# Fitting a nanobody to the face of a helical bundle

A helical surface poses a chemical problem: most of its backbone hydrogen bonds are already satisfied, so a binder must work largely with exposed side chains, burying the nonpolar ones without stranding the polar ones. The target here was a four-helix bundle protein from Bacteroidota, possibly one domain of a longer chain. All structures and outcomes were model predictions, untested by experiment.

Target sequence: MKIDRPYEQLPVWKNLMEFVKMIYMVTSTFPPDEKEGITRKLRNSVTDIPVFIASGVSSRISIDSKPFLQQASSALMQTETLLLISMHLSIIQASEFESFQNQILVLNDELQQLIIRIDRKFN

Starting nanobody: QVQLQESGGGLVQAGGSLRLSCAASEHISSDYFLGWFRQAPGKEREFVAAILLALNSTYYADSVKGRFTISRDNAKRTQYLQMSSLKPEDTAVYYCAAYSDTDSPYEPENYNYWGQGTQVTVSS

Structure prediction before any mutation:
């Protein structure tokens, strides 16, 4: 990488980029009728996660980063909910949902640890 | 740079079974679809099956569901297509392929790496 932004150095960032790609790859298998439905919703919610992180950590982590990181966590939960809906609609299998849920557990833990560190440092 | 090589094709009677193998020349990362396509004379290349390595998720064409099984042995860098209950209409050249992008895995034009093909002939 020739330009290295502060948010790209966060432990969560690499795992998150891989997760986003995986959501795009799995939704590419979704029924064509869902292109403007759950496919679009999943891709919108999952891309919001790194966008919120980048907004909150554009220069250095500060107390002002926390609301953006909370928005990232909310987008992660929205993504999980859309995956759960996809499983209930038989668009993805339960094993696929479980694999995504395990990844989301790790990502959410990493986000919460960052929020905790901000609270300790600035509160 | 990834080279794919199919093996296991041949002549088999209707109702029979055959296992195709596809070996990769180097490690394929988990963010790939590994696929099987087939082409009968005078027809376009059509999707048969794919596996998404990271999730071990499998996808099948309707015409082969319940009869064909795709699987992967990561240690051997080899994917398999187990074909059962074979029909004369399964006669084709079978190609393995690999793809790491976010477009549909069902379309042959989206795949970057291809094997040379192996003939499967199902006699009645």
């Amino acid at each position: 990488m020739k330009i290295d932004r502060p948010y790209e150095q966060l432990p969560v960032w690499k795992n998150l980029m891989e997760f986003v790609k995986m959501i795009y790859m799995v939704t590419s298998t979704f029924p064509p009728d869902e292109k403007e439905g759950i496919t679009r919703k999943l891709r919108n919610s999952v891309t919001d996660i790194p966008v919120f992180i980048a907004s909150g950590v554009s220069s250095r982590i500060s107390i002002d980063s926390k609301p953006f990181l909370q928005q990232a966590s909310s987008a992660l939960m929205q993504t999980e909910t859309l995956l759960l809906i996809s499983m209930h609609l038989s668009i993805i299998q339960a094993s696929e949902f479980e694999s995504f849920q395990n990844q989301i557990l790790v990502l959410n833990d990493e986000l919460q640890q960052l929020i905790i560190r901000i609270d300790r440092k600035f509160n | 740079q990834v080279q794919l090589q199919e093996s296991g094709g041949g002549l088999v009677q209707a109702g029979g079974s055959l296992r195709l193998s596809c070996a990769a020349s180097e490690h394929i990362s988990s963010d790939y679809f590994l696929g099987w396509f087939r082409q009968a004379p005078g027809k376009e290349r059509e999707f048969v099956a794919a596996i998404l390595l990271a999730l071990n998720s499998t996808y099948y064409a309707d015409s082969v569901k319940g009869r064909f099984t795709i699987s992967r042995d990561n240690a051997k860098r080899t994917q398999y297509l187990q074909m059962s209950s074979l029909k004369p209409e399964d006669t084709a050249v079978y190609y393995c392929a690999a793809y790491s992008d976010t477009d549909s895995p069902y379309e042959p034009e989206n795949y970057n790496y291809w094997g040379q093909g192996t003939q499967v002939t199902v006699s009645s």

Numbering runs sequentially along each chain and follows no antibody scheme. Each step made substitutions in the nanobody's binding loops (CDR1, CDR2 and CDR3) and was compared with the reference, the best design up to that point.

## 1. Tyr59 to Arg, Pro105 to Ile

In the presence of these substitutions, predicted binding appeared enhanced, and the variant became the reference. In CDR2, Tyr59 had hydrogen-bonded to target Glu96. Arg59 formed a salt bridge there and added a hydrogen bond to target Thr29. In CDR3, Ile105 kept proline's packing on target Ser28 and Thr29 and, having the backbone NH that proline lacks, bonded to the Ser28 backbone. Either change could have outweighed the hydrogen bonds lost at binder Ser100 and Asp103.

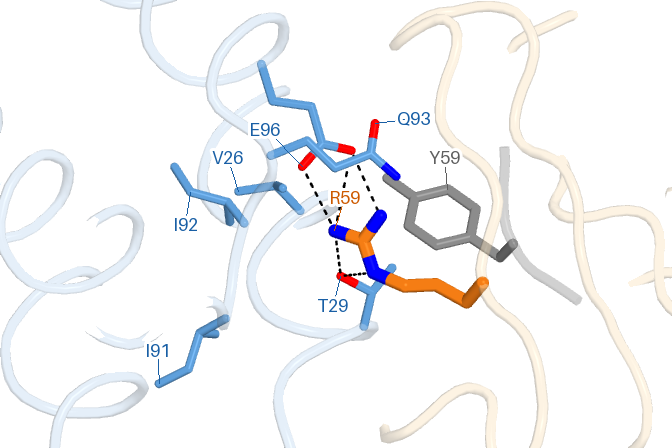
Tyr59 to Arg near target Thr29 and Glu96, with the old side chain gray, the new one orange and target residues blue. Here and below, any dashes link polar atoms that lie close in one sampled model; the text goes by what most predictions agree on, which may be fewer bonds.

## 2. Asp103 to Glu, Ser104 to Lys

This variant was predicted to associate far less readily than the reference. Both original CDR3 residues had only grazed target Ser28, with Ser104 also brushing target Pro32. The longer, charged replacements may have disturbed the loop, but no reliable pose emerged to show how.

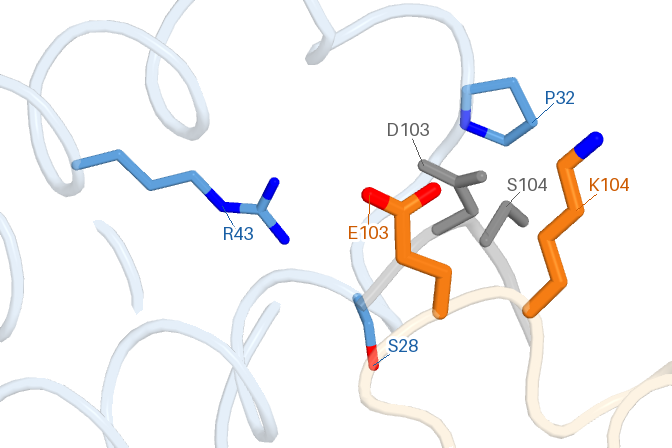
Asp103 to Glu and Ser104 to Lys, with target Ser28, Pro32 and Arg43.

## 3. Tyr99 to Leu, Asp101 to Asn

Versus the reference, this variant was predicted to be the stronger binder, and both substitutions were carried forward. Neither CDR3 position touched the target consistently, before or after. Elsewhere, binder Phe33 gained packing on target Ser28, and binder Thr102 on target Met25, suggesting an indirect effect on how the loops settled.

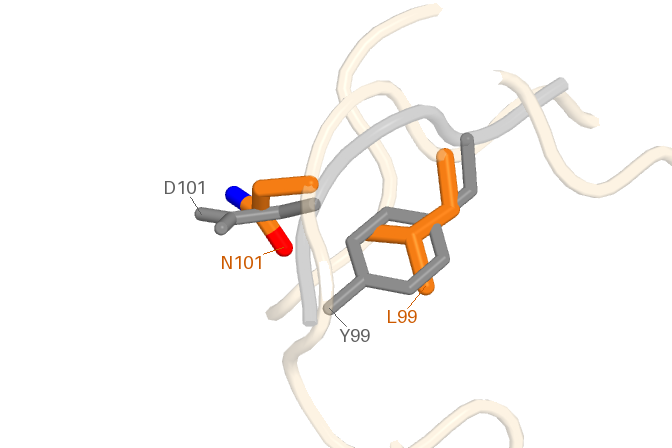
Tyr99 to Leu and Asp101 to Asn, with no target residue near enough to draw.

## 4. Thr102 to Gly, Ile105 to Pro

These swaps left a weaker predicted binder. In CDR3, Thr102 had packed on target Tyr24 and Met25 and made backbone hydrogen bonds to target Ser28 and Arg43, whereas glycine scarcely reached them. Proline again gave up the backbone bond from position 105 to Ser28. Both losses could have loosened the loop.

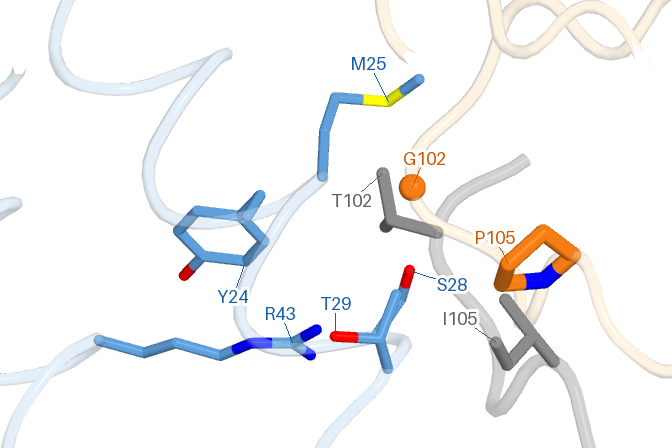
Thr102 to Gly and Ile105 to Pro, with target Tyr24, Met25, Ser28, Thr29 and Arg43.

## 5. Asp31 to Ser, Thr102 to Asp

With this pair, the modelled binder held the target less firmly. Ser31 in CDR1 lost aspartate's salt bridge to target Lys21. Asp102 kept the backbone bonds but no longer packed on target Met25, and it put a charge beside a largely nonpolar patch. The two effects could not be separated.

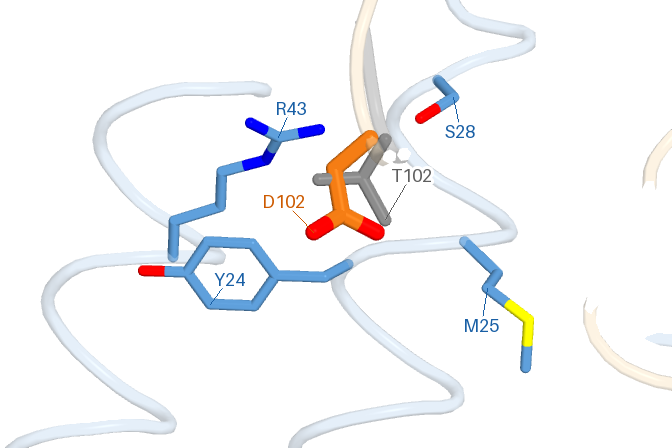
Thr102 to Asp, with target Tyr24, Met25, Ser28 and Arg43.

## 6. Leu55 to Ile

Predicted binding appeared unaffected by this substitution, so the reference kept leucine. Both isomers packed from CDR2 against target Met22 and Val26. Isoleucine also reached target Met25, while binder Phe33 lost touch with target Ser28. This hydrophobic patch seemed to accept either shape.

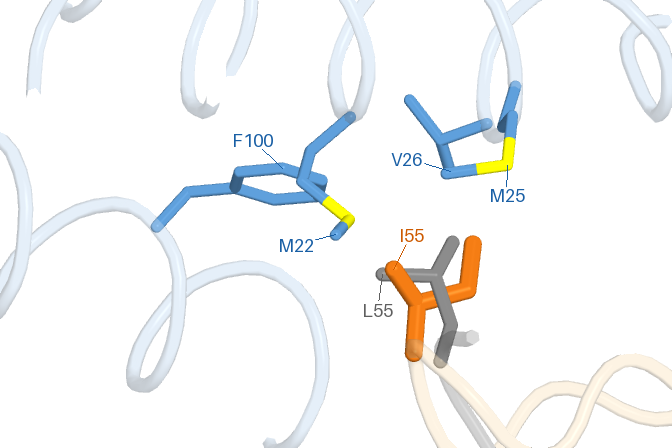
Leu55 to Ile, with target Met22, Met25, Val26 and Phe100.

## 7. Phe33 to Gly, Tyr106 to Ser

This variant was expected to associate less readily. Phe33 in CDR1 had covered target Met25, Ser28 and Thr29. Tyr106 in CDR3 had packed on target Thr29 and Pro32 and hydrogen-bonded to the Thr29 backbone. The small replacements kept almost none of this, probably leaving the center of the site poorly covered.

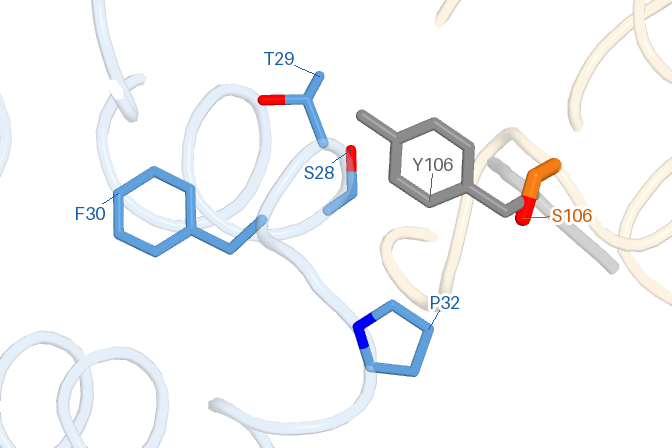
Tyr106 to Ser, with target Ser28, Thr29, Phe30 and Pro32.

## 8. Phe33 to Trp, Tyr106 to Trp

Against the reference, the double tryptophan was predicted to be the weaker binder. Trp33 traded packing on target Met25 and Ser28 for hydrogen bonds to them. Trp106 kept the bond to target Thr29 but lost target Pro32. Binder Asp31 also came close to the like-charged target Glu18. The larger rings apparently fitted less well.

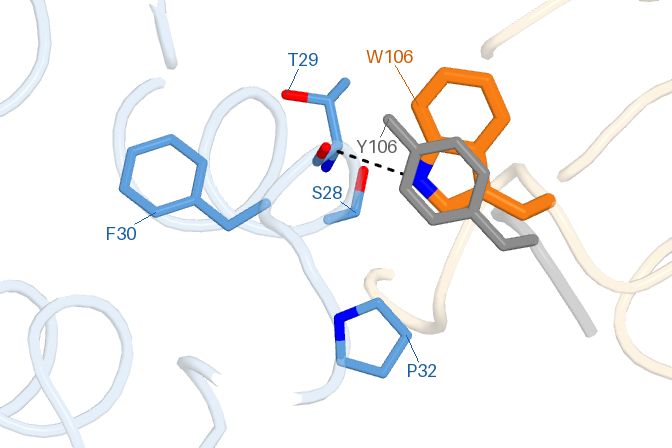
Tyr106 to Trp, with target Ser28, Thr29, Phe30 and Pro32.

## 9. Asp31 to Asn, Arg59 to Met

Swapping in these neutral residues gave a much weaker predicted binder. Asn31 packed on target Lys21 and Met25 without a salt bridge. Met59 still packed on target Thr29 but lost the hydrogen bond to it and the salt bridge to target Glu96. Depriving that carboxylate of a partner was plausibly costly, though position 31 changed too.

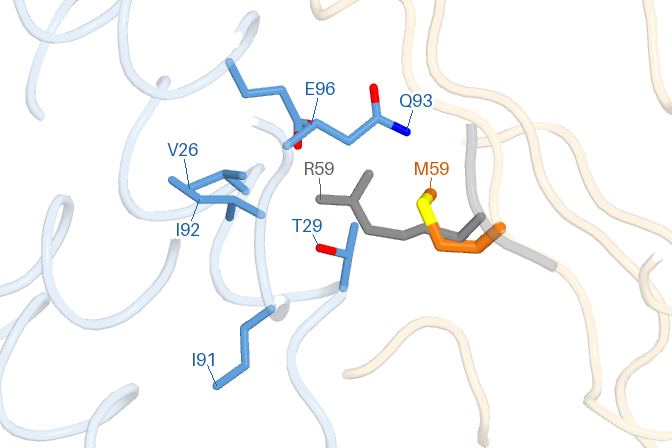
Arg59 to Met, with target Val26, Thr29, Gln93 and Glu96.

## 10. Tyr106 to Leu

With leucine here, the binder was predicted to hold the target less firmly. The hydrogen bond to the target Thr29 backbone and the packing on Thr29 and Pro32 gave way to glancing contact with target Phe30 and Pro32. This lone substitution suggested that hydrophobicity could not replace tyrosine's reach, ring and hydroxyl.

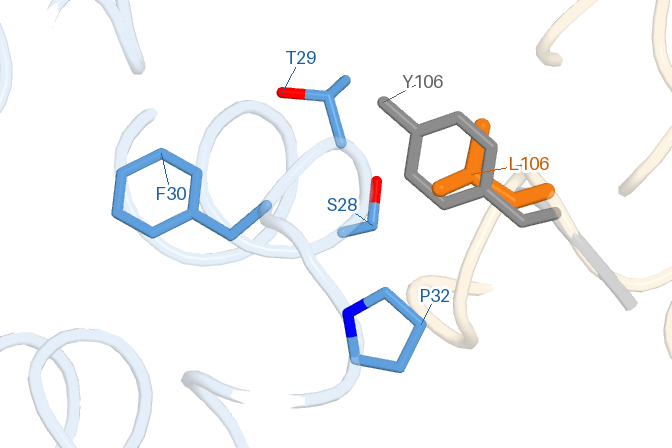
Tyr106 to Leu, with target Thr29, Phe30 and Pro32.

## 11. Thr102 to Ser, Ser104 to Asp

In their presence, computed binding appeared diminished. Ser102, lacking threonine's methyl group, lost packing on target Met25 and the backbone bond to target Ser28. Asp104 only skimmed target Ser28 and Pro32, as serine had. The contacts pointed to position 102, but the added charge could also have mattered.

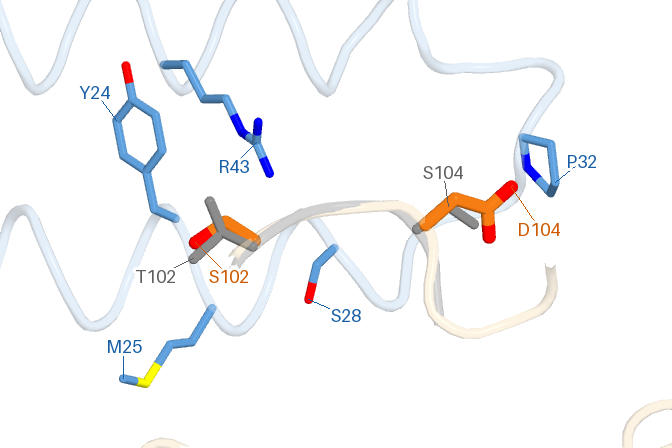
Thr102 to Ser and Ser104 to Asp, with target Tyr24, Met25, Ser28, Pro32 and Arg43.

## 12. Arg59 to Tyr, Thr102 to Gly

This variant was predicted to associate less readily than the reference. Tyr59 offered target Glu96 a neutral hydrogen bond in place of the salt bridge and made none to target Thr29. Gly102 retained only the backbone bond to target Arg43. Either loss might have accounted for the decline.

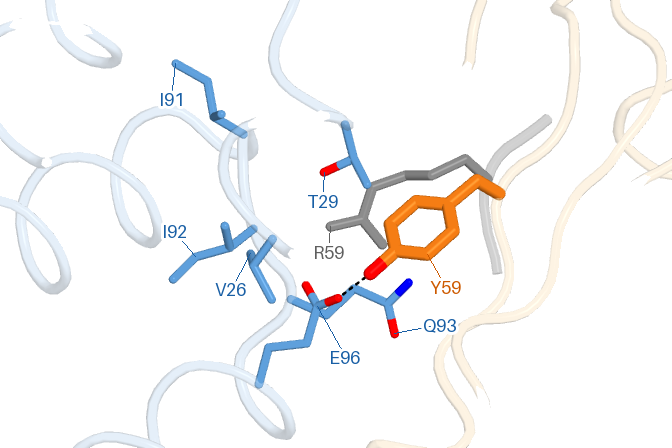
Arg59 to Tyr, with target Thr29, Gln93 and Glu96.

## 13. Thr102 to Val

The valine variant was predicted to be about as good a binder as the reference, which stayed unchanged. Valine, nearly threonine's shape, kept the packing on target Tyr24 and the backbone bonds to target Ser28 and Arg43, though not the Met25 contact. A small, beta-branched shape therefore seemed to matter more than the hydroxyl.

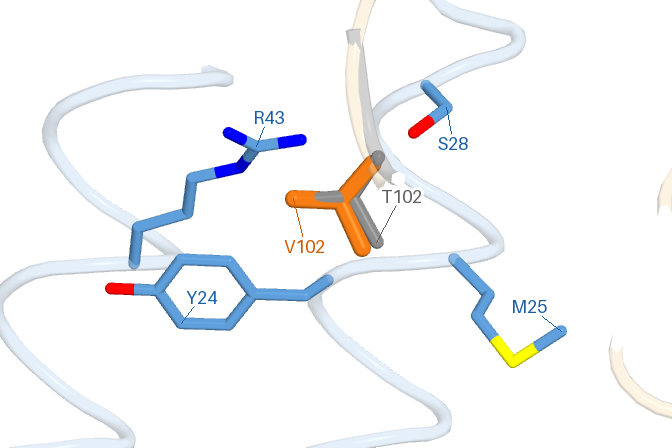
Thr102 to Val, with target Tyr24, Met25, Ser28 and Arg43.

## 14. Asp31 to Asn, Phe33 to Tyr

After these swaps, the binder ended up weaker in the model. Asn31 lost the salt bridge to target Lys21 and made only faint contacts. Tyr33 stayed on target Met25 and Thr29 but left Ser28. Its added hydroxyl gained no hydrogen bond to the target and may have been awkward to bury.

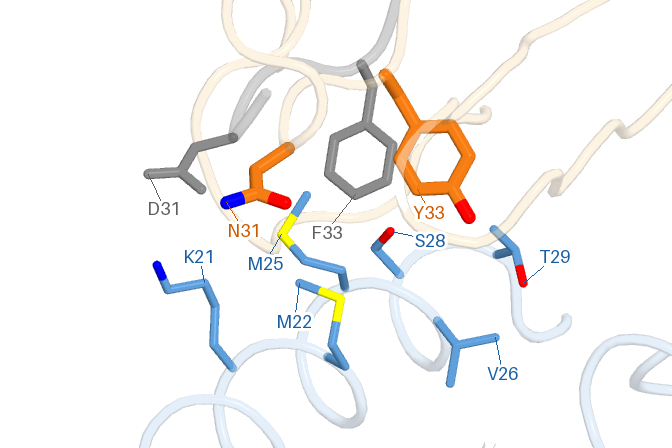
Asp31 to Asn and Phe33 to Tyr, with target Lys21, Met25, Ser28 and Thr29.

## 15. Asp31 to Phe

With phenylalanine, the binder was predicted to hold the target more firmly, and this became the reference. The salt bridge to target Lys21 vanished, and Phe31 made no lasting target contact, so its own contacts did not explain the gain. Binder Tyr32 newly packed on target Met25, hinting that CDR1 had shifted. The bridge was evidently dispensable, so its loss alone need not have caused the declines in steps 5, 9 and 14.

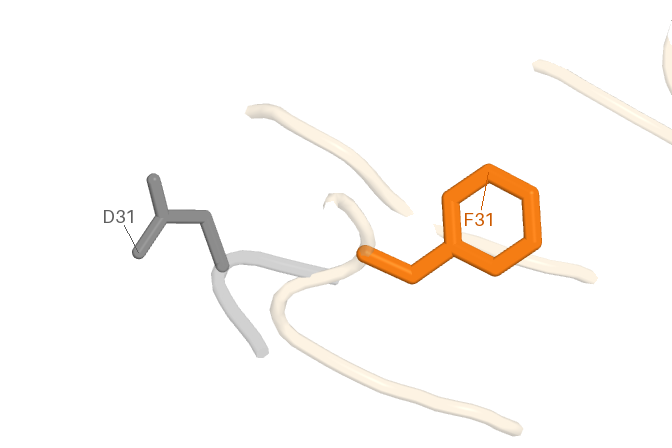
Asp31 to Phe, with the old binder laid onto the new pose and no target residue near enough to draw.

## 16. Leu52 to Tyr, Thr102 to Ala

With this pair present, predicted binding appeared greatly diminished. Tyr52 in CDR2 kept leucine's contact with target Met25 and extended to Val26. Ala102 lost target Met25 and the backbone bond to target Ser28. Binder Tyr32, Phe33 and Ala54 also shed packing, although Phe31 gained some. The bulky ring may have displaced its neighbors while alanine loosened CDR3.

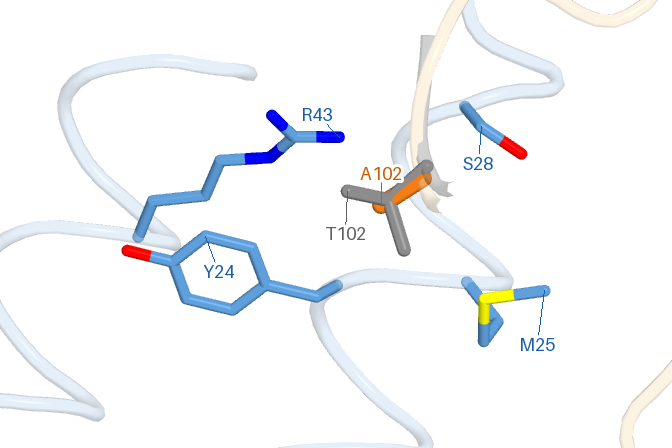
Thr102 to Ala, with target Tyr24, Met25, Ser28 and Arg43.

## 17. Ala54 to Ile

This variant was predicted to associate about as readily as the reference and was not kept. Both side chains packed from CDR2 on target Met22. The extra bulk was tolerated but found no new partner.

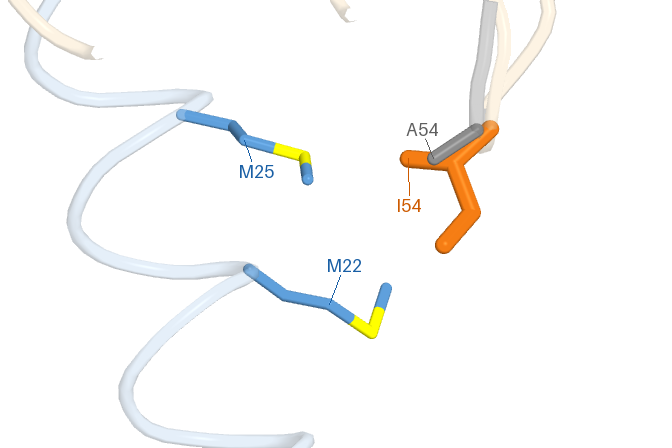
Ala54 to Ile, with target Met22 and Met25.

## What the target wants

The best design was the reference from step 15, carrying Phe31, Arg59, Leu99, Asn101 and Ile105. It was predicted to bind far better than the starting nanobody, with a confidently modelled interface.

Final sequence: QVQLQESGGGLVQAGGSLRLSCAASEHISSFYFLGWFRQAPGKEREFVAAILLALNSTRYADSVKGRFTISRDNAKRTQYLQMSSLKPEDTAVYYCAALSNTDSIYEPENYNYWGQGTQVTVSS

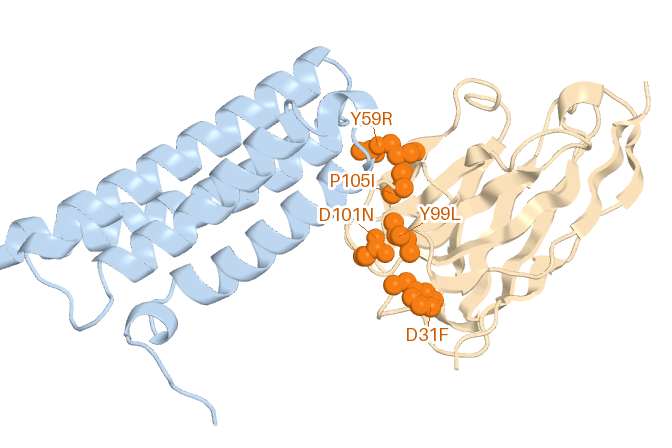
The final complex, with the target pale blue, the binder pale orange and side chains that differ from the start as orange spheres.

The predictions favored nonpolar cover over target Met22, Met25 and Thr29, supplied by binder Tyr32, Phe33, Leu52, Ala54 and Leu55, with isoleucine acceptable at 54 or 55. Beside that patch, they favored arginine at binder position 59, pairing with target Glu96 alongside a hydrogen bond from binder Ser57. In CDR3, they favored threonine or valine at 102, a backbone able to bond to target Ser28 at 105, and tyrosine at 106 to reach the target Thr29 backbone. At position 31, phenylalanine was preferred to a salt bridge with target Lys21.

The clearest substitution to avoid was leucine at 106. Other warnings came only from paired changes: shrinking or enlarging the rings at 33 and 106, losing the charge at 59 or the branching at 102, restoring proline at 105, adding bulk at 52, and placing long charged side chains at 103 and 104.